# Fitting a small helical binder to a DUF4031 protein

A surface that mixes oily and charged groups poses an awkward problem. Covering its hydrophobic side chains releases water, which favors binding, but covering a charge is costly unless a partner replaces the water it loses. Our site, on a bacterial DUF4031 domain-containing protein, has this mixture: tryptophans and leucines lie beside glutamate, lysine and arginine.

We compare a series of variants of a 92-residue minibinder. All structures here are computer models, and their effects on binding are predicted rather than measured.

Target sequence: MAVYVDPIFDHGEKGLWCHLTGESMEELHTFAKQLGLRRIWFQPKSIPHYDLNPYLRQLAVENGAIPLSRKEFVKKVREMKAQWGE

Starting binder: GYTSREILLRIIAMLPFPEAVRAFRRLQPGFSEREARRLARRAKDEIFKALYLVVRRKKARGEPVDSDEVYEETIALVIKENPDLVEEMMNQ

This is the structural model for those sequences.
């Protein structure tokens, strides 16, 4: 089972962020805890995810998150949602 | 109890960015919206940089990274490493 990150995007005044998601919510939350993330920072809508800044993205990849392009990331999320029974 | 600067940083860390800006303005009403957004942006960036540093250090020492202590250490590190930012946030 795996977790994924997309590229860092410039969100202007909101800063530089990317998304962390995973094949199941249990896996995602377990992985996020290992980065020091708080569950309250989880965003369940749109793409279920945690936001990572560039530093935490580096840590995520070092700890086994799979970096994907934005296109690959969107495709992966669609595939996972189909498996979840949408 | 938490100091005023600790409360401010905790609120900024906890809330999504637009809500963090509004809460910051309620606690520091002398800042314009533009100034509050600028300071809250910088504070969020420093908070998440500090979180990364705390987690990396704990992993290197074999310490747990999923404890409440991580959060406390993160806020303390922001204050220690960013005295000018914190002072600016407190002096509207």
């Amino acid at each position: 089972m795996a977790v994924y990150v997309d590229p860092i995007f410039d969100h202007g005044e909101k800063g530089l962020w990317c998304h962390l998601t995973g094949e199941s919510m249990e896996e995602l939350h377990t992985f996020a805890k290992q980065l020091g993330l708080r569950r309250i920072w989880f965003q369940p809508k749109s793409i279920p995810h945690y936001d990572l800044n560039p530093y935490l993205r580096q840590l995520a990849v070092e700890n086994g998150a799979i970096p994907l392009s934005r296109k690959e990331f969107v495709k992966k999320v669609r595939e996972m949602k189909a498996q979840w029974g949408e | 109890g938490y100091t005023s600067r600790e409360i401010l940083l905790r609120i900024i860390a906890m809330l999504p960015f637009p809500e963090a800006v509004r809460a910051f303005r309620r606690l520091q009403p002398g800042f314009s919206e533009r100034e509050a957004r600028r300071l809250a942006r910088r504070a969020k960036d420093e908070i998440f940089k500090a979180l990364y540093l705390v987690v990396r250090r704990k992993k290197a020492r074999g310490e747990p990274v999923d404890s409440d202590e991580v959060y406390e250490e993160t806020i303390a590190l922001v204050i220690k490493e960013n005295p000018d930012l914190v002072e600016e946030m407190m002096n509207q």

The binder's third helix supplies most of the starting contacts, with others from helices 1, 2 and 4 and a loop. Each variant is built on and compared with the parent, meaning the best design so far.

## 1. Phe48Thr

How does Phe48Thr alter the way the binder recognises the target?

Prediction: Recognition worsens.

In the parent, Phe48 projects from helix 3 against the target's Trp17, Trp41 and Leu56. Threonine is small and partly polar, so it probably cannot cover this hydrophobic patch. The variant has no reliable docked structure, which leaves its contacts unknown.

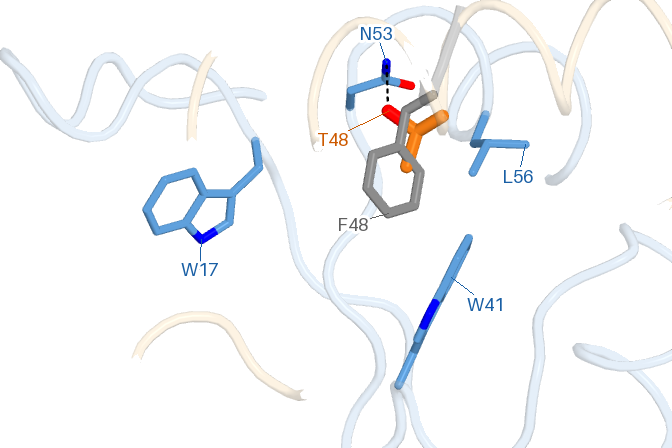
Phe48Thr near target Trp17, Trp41 and Leu56, with the old side chain gray, the new one orange and target residues blue. Only one of the repeated predictions is pictured each time, with dashes for its possible hydrogen bonds; some don't hold up in repeat predictions, and the text doesn't count them.

## 2. Tyr52Arg

Does Tyr52Arg render the binder less effective at binding the target?

Prediction: Yes, far less effective.

One turn along helix 3, Tyr52 rests against the target's Tyr55, Leu56 and Leu59. The arginine variant cannot be placed with confidence, but a flexible, charged chain seems a poor replacement for a ring lying on leucines.

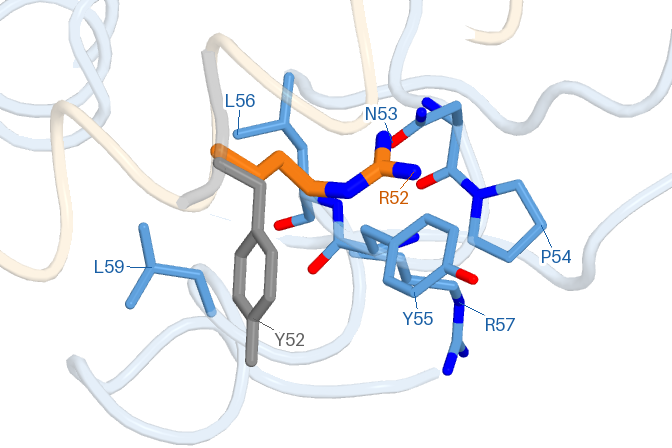
Tyr52Arg, overlaid on the parent's pose, near target Tyr55, Leu56 and Leu59.

## 3. Leu51Pro

Could Leu51Pro weaken the interaction with the target?

Prediction: Yes, it likely weakens it greatly.

The parent's Leu51 meets target Gly36 and Trp41, while the variant yields no dependable complex. Proline lacks the backbone NH needed for hydrogen bonding within a helix, so it may distort helix 3 as well as remove leucine's packing.

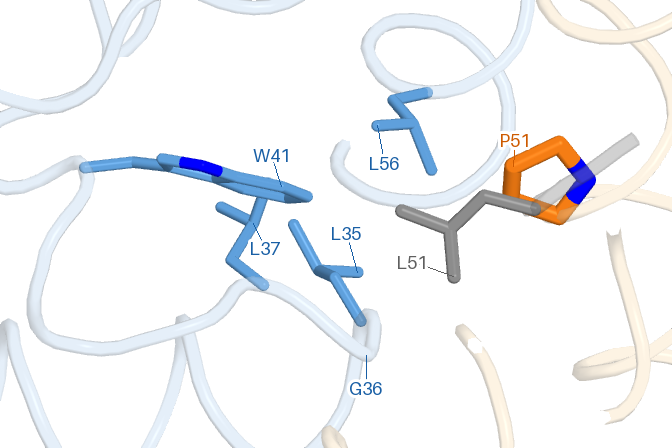
Leu51Pro beside target Gly36, Trp41 and Leu56.

## 4. Val55Thr

How does Val55Thr affect recognition of the target?

Prediction: Recognition worsens sharply.

Val55, on binder helix 3, nestles against target Leu35 and Leu59. Threonine has nearly the same shape, with a hydroxyl replacing a methyl. Its placement is uncertain, but burying that hydroxyl between leucines would plausibly be expensive.

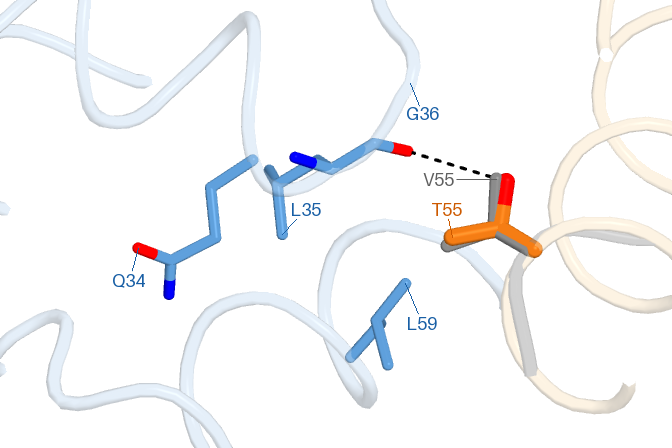
Val55Thr beside target Leu35 and Leu59.

## 5. Phe48Leu and Lys49Met

Do Phe48Leu and Lys49Met make the binder less effective?

Prediction: Yes, much less effective.

On the parent's helix 3, Phe48 covers the target's tryptophan patch and Lys49 leans on target Tyr55. Both replacements are hydrophobic, yet no convincing binding arrangement emerges. Oiliness alone seems insufficient, although we cannot assign the loss to either substitution.

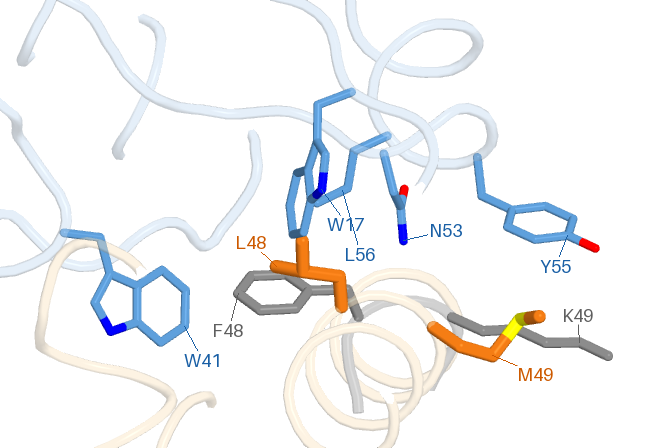
Phe48Leu and Lys49Met near target Trp17, Trp41, Tyr55 and Leu56.

## 6. Tyr52Lys

Could Tyr52Lys loosen the binder's hold on the target?

Prediction: Yes, it likely loosens it severely.

Lysine removes the ring that meets target Tyr55, Leu56 and Leu59, and the resulting complex is too uncertain to interpret. As with arginine, the likely trouble is trading a broad, flat surface for a charged chain.

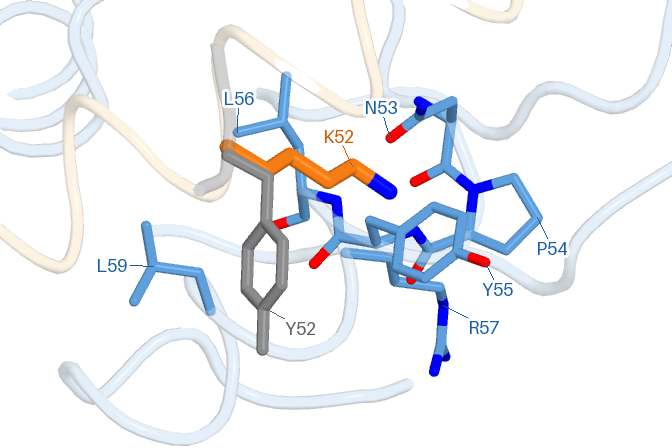
Tyr52Lys, overlaid on the parent's pose, near target Tyr55, Leu56 and Leu59.

## 7. Phe17Leu

How does Phe17Leu change recognition of the target?

Prediction: Recognition worsens.

Phe17, on binder helix 2, lies against target Lys14. Despite its charged tip, lysine has a hydrocarbon stem that can support a ring. Leucine may fit it less well, though the variant gives no trustworthy geometry to check. The starting design remains the parent.

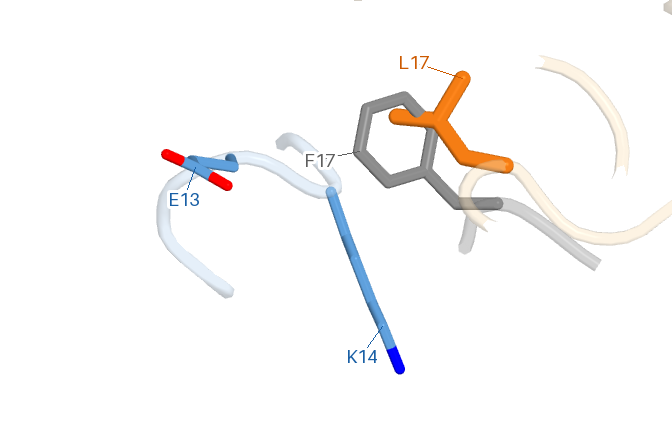
Phe17Leu beside target Glu13 and Lys14.

## 8. Ser67Pro

Does Ser67Pro render the binder less effective?

Prediction: No, far more effective.

The binder's Ser67 has no consistent partner, whereas Pro67 touches target Lys33. Elsewhere, binder Arg41 gains a hydrogen bond to the backbone of target Glu13, and binder Leu51 exchanges contact with target Gly36 for Leu56.

Position 67 lies near the beginning of helix 4, where proline's missing NH matters little and its rigidity may steady the helix. This variant becomes the parent.

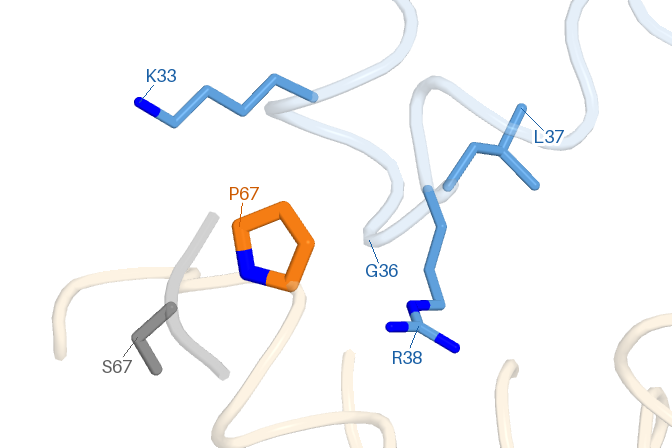
Ser67Pro, with the old binder overlaid on the new pose, near target Lys33, Gly36 and Arg38.

## 9. Phe17Ile

Could Phe17Ile weaken the interaction?

Prediction: Yes, it likely weakens it greatly.

In this parent, Phe17 contacts target Glu13 and Lys14, but isoleucine only grazes Glu13. Among other shifts, binder Arg41 moves a hydrogen bond from the backbone of target Lys14 to that of Gly12. Like leucine, this branched side chain may lack the reach or shape to replace the ring.

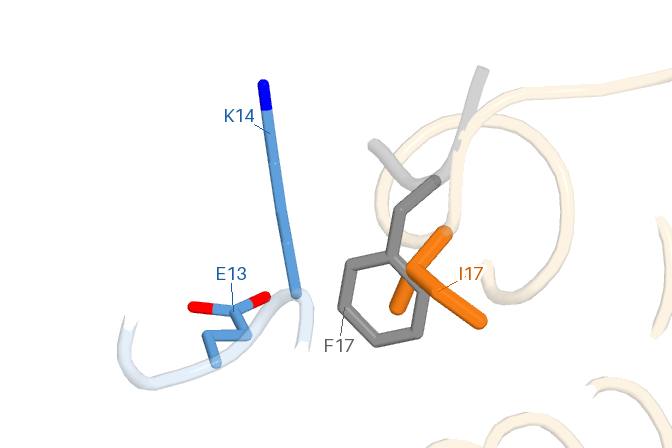
Phe17Ile beside target Glu13 and Lys14.

## 10. Ala40Val and Val65Ile

How do Ala40Val and Val65Ile alter recognition?

Prediction: Recognition improves.

The binder's loop residue Val65 only brushes the target from Lys33 to Gly36, while the longer isoleucine settles against Gln34. Position 40, on binder helix 3, makes no persistent target contact before or after. Its neighbor Arg41 switches a backbone partner from target Lys14 to Gly12.

Closer loop packing is a plausible explanation, but Val40 could act indirectly, and neither substitution is tested alone. Both carry forward.

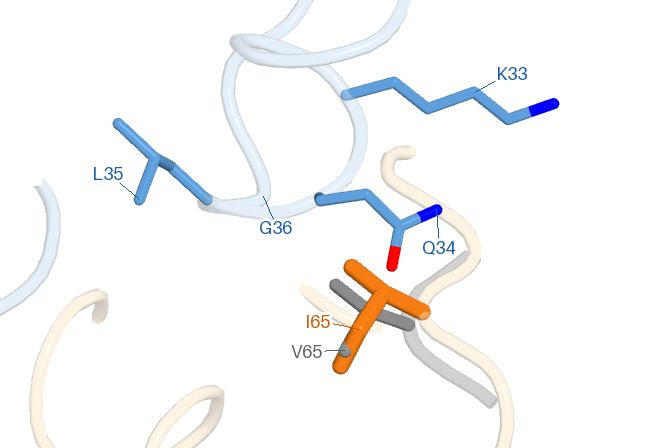
Val65Ile beside target Lys33, Gln34, Leu35 and Gly36.

## 11. Arg56Thr

Does Arg56Thr make the binder less effective?

Prediction: Yes, far less effective.

Arg56, on the parent's helix 3, forms a salt bridge with target Glu62. Short, neutral threonine loses that pairing and merely skims target Leu59, while binder Tyr52 loses contact with target Leu56. The charge pair may therefore also help seat the neighboring ring.

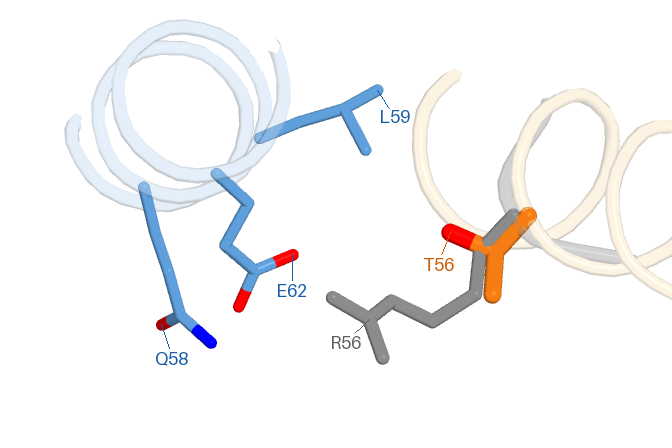
Arg56Thr near target Gln58, Leu59 and Glu62.

## 12. Met14Asp

Could Met14Asp weaken the interaction with the target?

Prediction: Unlikely; it should strengthen it.

Met14, on binder helix 1, hardly reaches target Trp41. Aspartate forms a salt bridge with the target's Arg38, lies against Ile40 and hydrogen-bonds to Trp41. A carboxylate appears well suited here, since arginine offers a positive charge and tryptophan's ring carries an NH donor. Asp14 joins the parent.

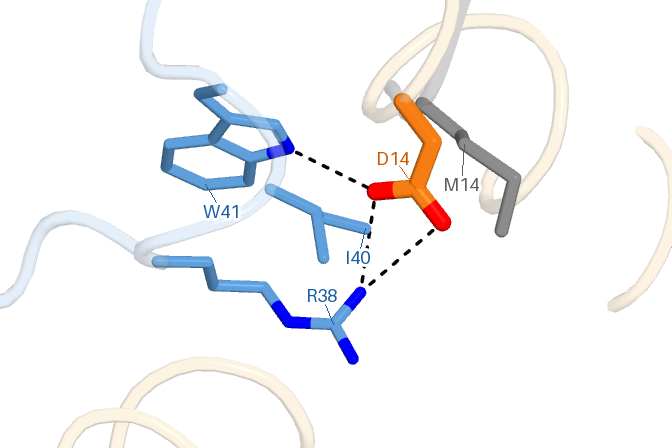
Met14Asp beside target Arg38, Ile40 and Trp41.

## 13. Tyr52Arg

How does Tyr52Arg alter recognition when made in the current parent?

Prediction: Recognition again worsens sharply.

This time the contacts can be examined. Arginine still touches target Tyr55 and Leu59 and adds a hydrogen bond to Gln58, but loses Leu56. Binder Leu51 also leaves target Leu56, and binder Asp14 leaves target Ile40. The new hydrogen bond apparently cannot repay the lost packing.

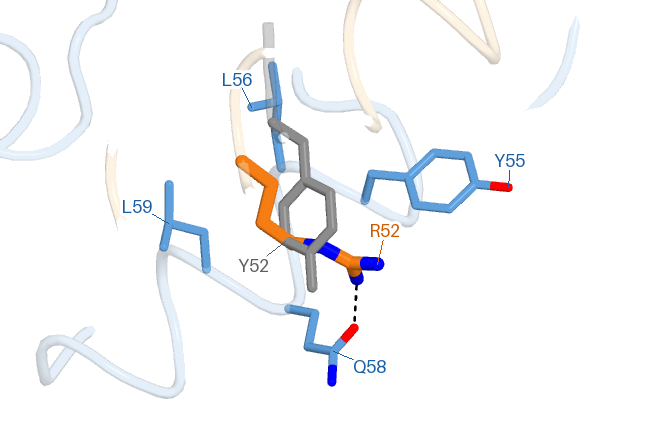
Tyr52Arg near target Tyr55, Leu56, Gln58 and Leu59.

## 14. Phe48Ser

Does Phe48Ser render the binder less effective?

Prediction: Yes, less effective.

Serine gives up the target's Trp17, Trp41 and Leu56, instead touching and hydrogen-bonding to Asn53. Other contacts rearrange, with binder Pro67 gaining target Leu37 and Arg38 and binder Asp14 losing target Ile40. As with threonine, a small polar residue probably leaves the tryptophan patch poorly covered.

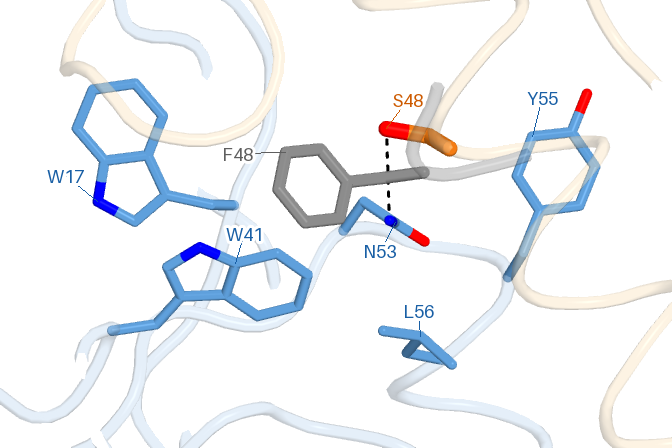
Phe48Ser near target Trp17, Trp41, Asn53 and Leu56.

## 15. Phe17Gln and Lys49Tyr

Could Phe17Gln and Lys49Tyr weaken the interaction?

Prediction: Unlikely; it should stay similar.

Binder Gln17 keeps the contact with target Lys14 but loses Glu13, and binder Tyr49 meets target Tyr55 as lysine does. Glutamine's slender stem and polar tip may suit the charged surroundings better than leucine or isoleucine, or the two substitutions may offset each other. Neither carries forward.

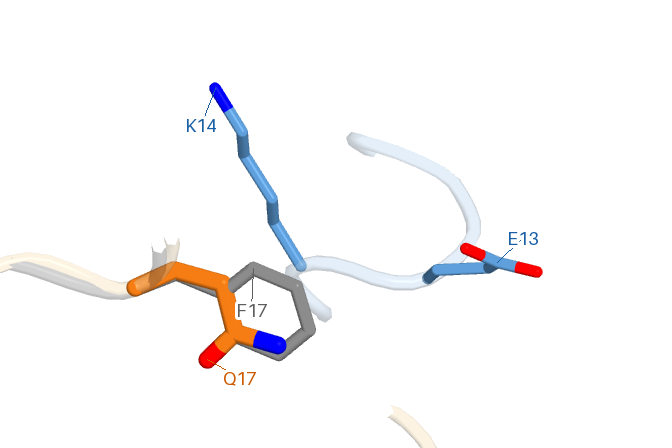
Phe17Gln beside target Glu13 and Lys14.

## 16. Arg41Val and Phe48Val

How do Arg41Val and Phe48Val change recognition?

Prediction: Recognition becomes much worse.

Arg41, on binder helix 3, hydrogen-bonds to the target backbone at Gly12 and Glu13 and lies along Lys14 and Gly15. Valine's side chain cannot donate hydrogen bonds and simply touches Glu13. Meanwhile, binder Val48 meets target Asn53 and Leu56 but misses the tryptophans. Either loss could matter, and this pair cannot separate them.

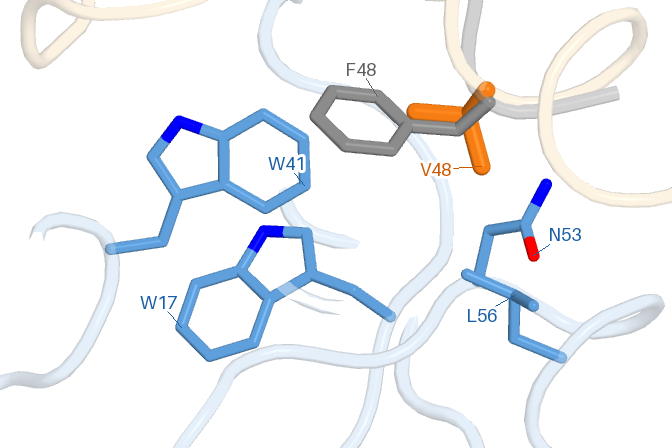
Phe48Val near target Trp17, Trp41, Asn53 and Leu56.

## 17. Tyr52Phe and Tyr71Trp

Do Tyr52Phe and Tyr71Trp make the binder less effective?

Prediction: Yes, less effective.

Binder Phe52 retains target Tyr55, Leu56 and Leu59. On binder helix 4, Trp71 still rests against target Arg38 and Trp41 but lacks tyrosine's hydrogen bond to Arg38. That loss may explain the result, although tryptophan's bulk or the missing hydroxyl at position 52 could contribute. The parent stays.

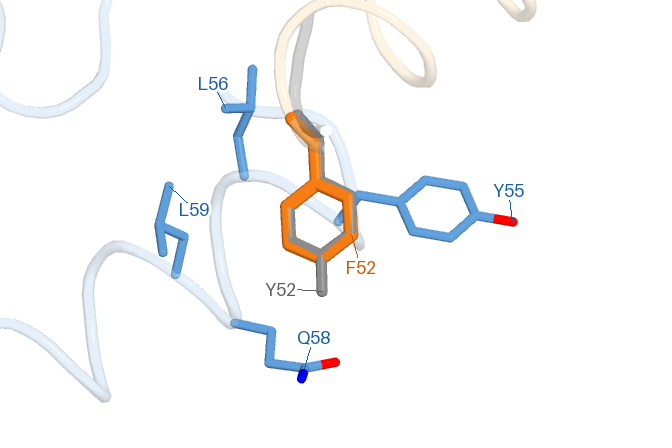
Tyr52Phe near target Tyr55, Leu56, Gln58 and Leu59.

## What this target wants from a binder

The best design combines Met14Asp, Ala40Val, Val65Ile and Ser67Pro. It is predicted to bind far better than the start, and its interface is modelled with confidence.

Final binder: GYTSREILLRIIADLPFPEAVRAFRRLQPGFSEREARRLVRRAKDEIFKALYLVVRRKKARGEPIDPDEVYEETIALVIKENPDLVEEMMNQ

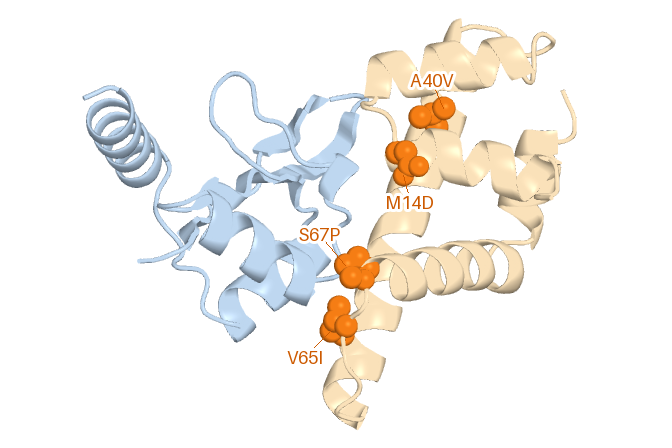
The final complex, with the target pale blue, the binder pale orange and side chains that differ from the start as orange spheres.

The predictions favor a hydrophobic face on binder helix 3: Phe48 over target Trp17 and Trp41, Leu51 beside it, Tyr52 across target Tyr55, Leu56 and Leu59, and nonpolar Val55 against target Leu35 and Leu59.

Around that face, they favor polar groups with matching partners. The binder's Arg56 pairs with target Glu62, its Asp14 with target Arg38 and Trp41, its Tyr71 with target Arg38, and its Arg41 with the target backbone. The last two are less certain, because they change only alongside other substitutions. Proline is favored at binder position 67, as is the combination of Val40 and Ile65.

On the binder, the predictions argue against small polar residues at 48, positive charges at 52, threonine at 55 or 56, leucine or isoleucine at 17, and proline within helix 3 at 51. Overall, they favor adding polar contacts where the aromatic packing can stay intact.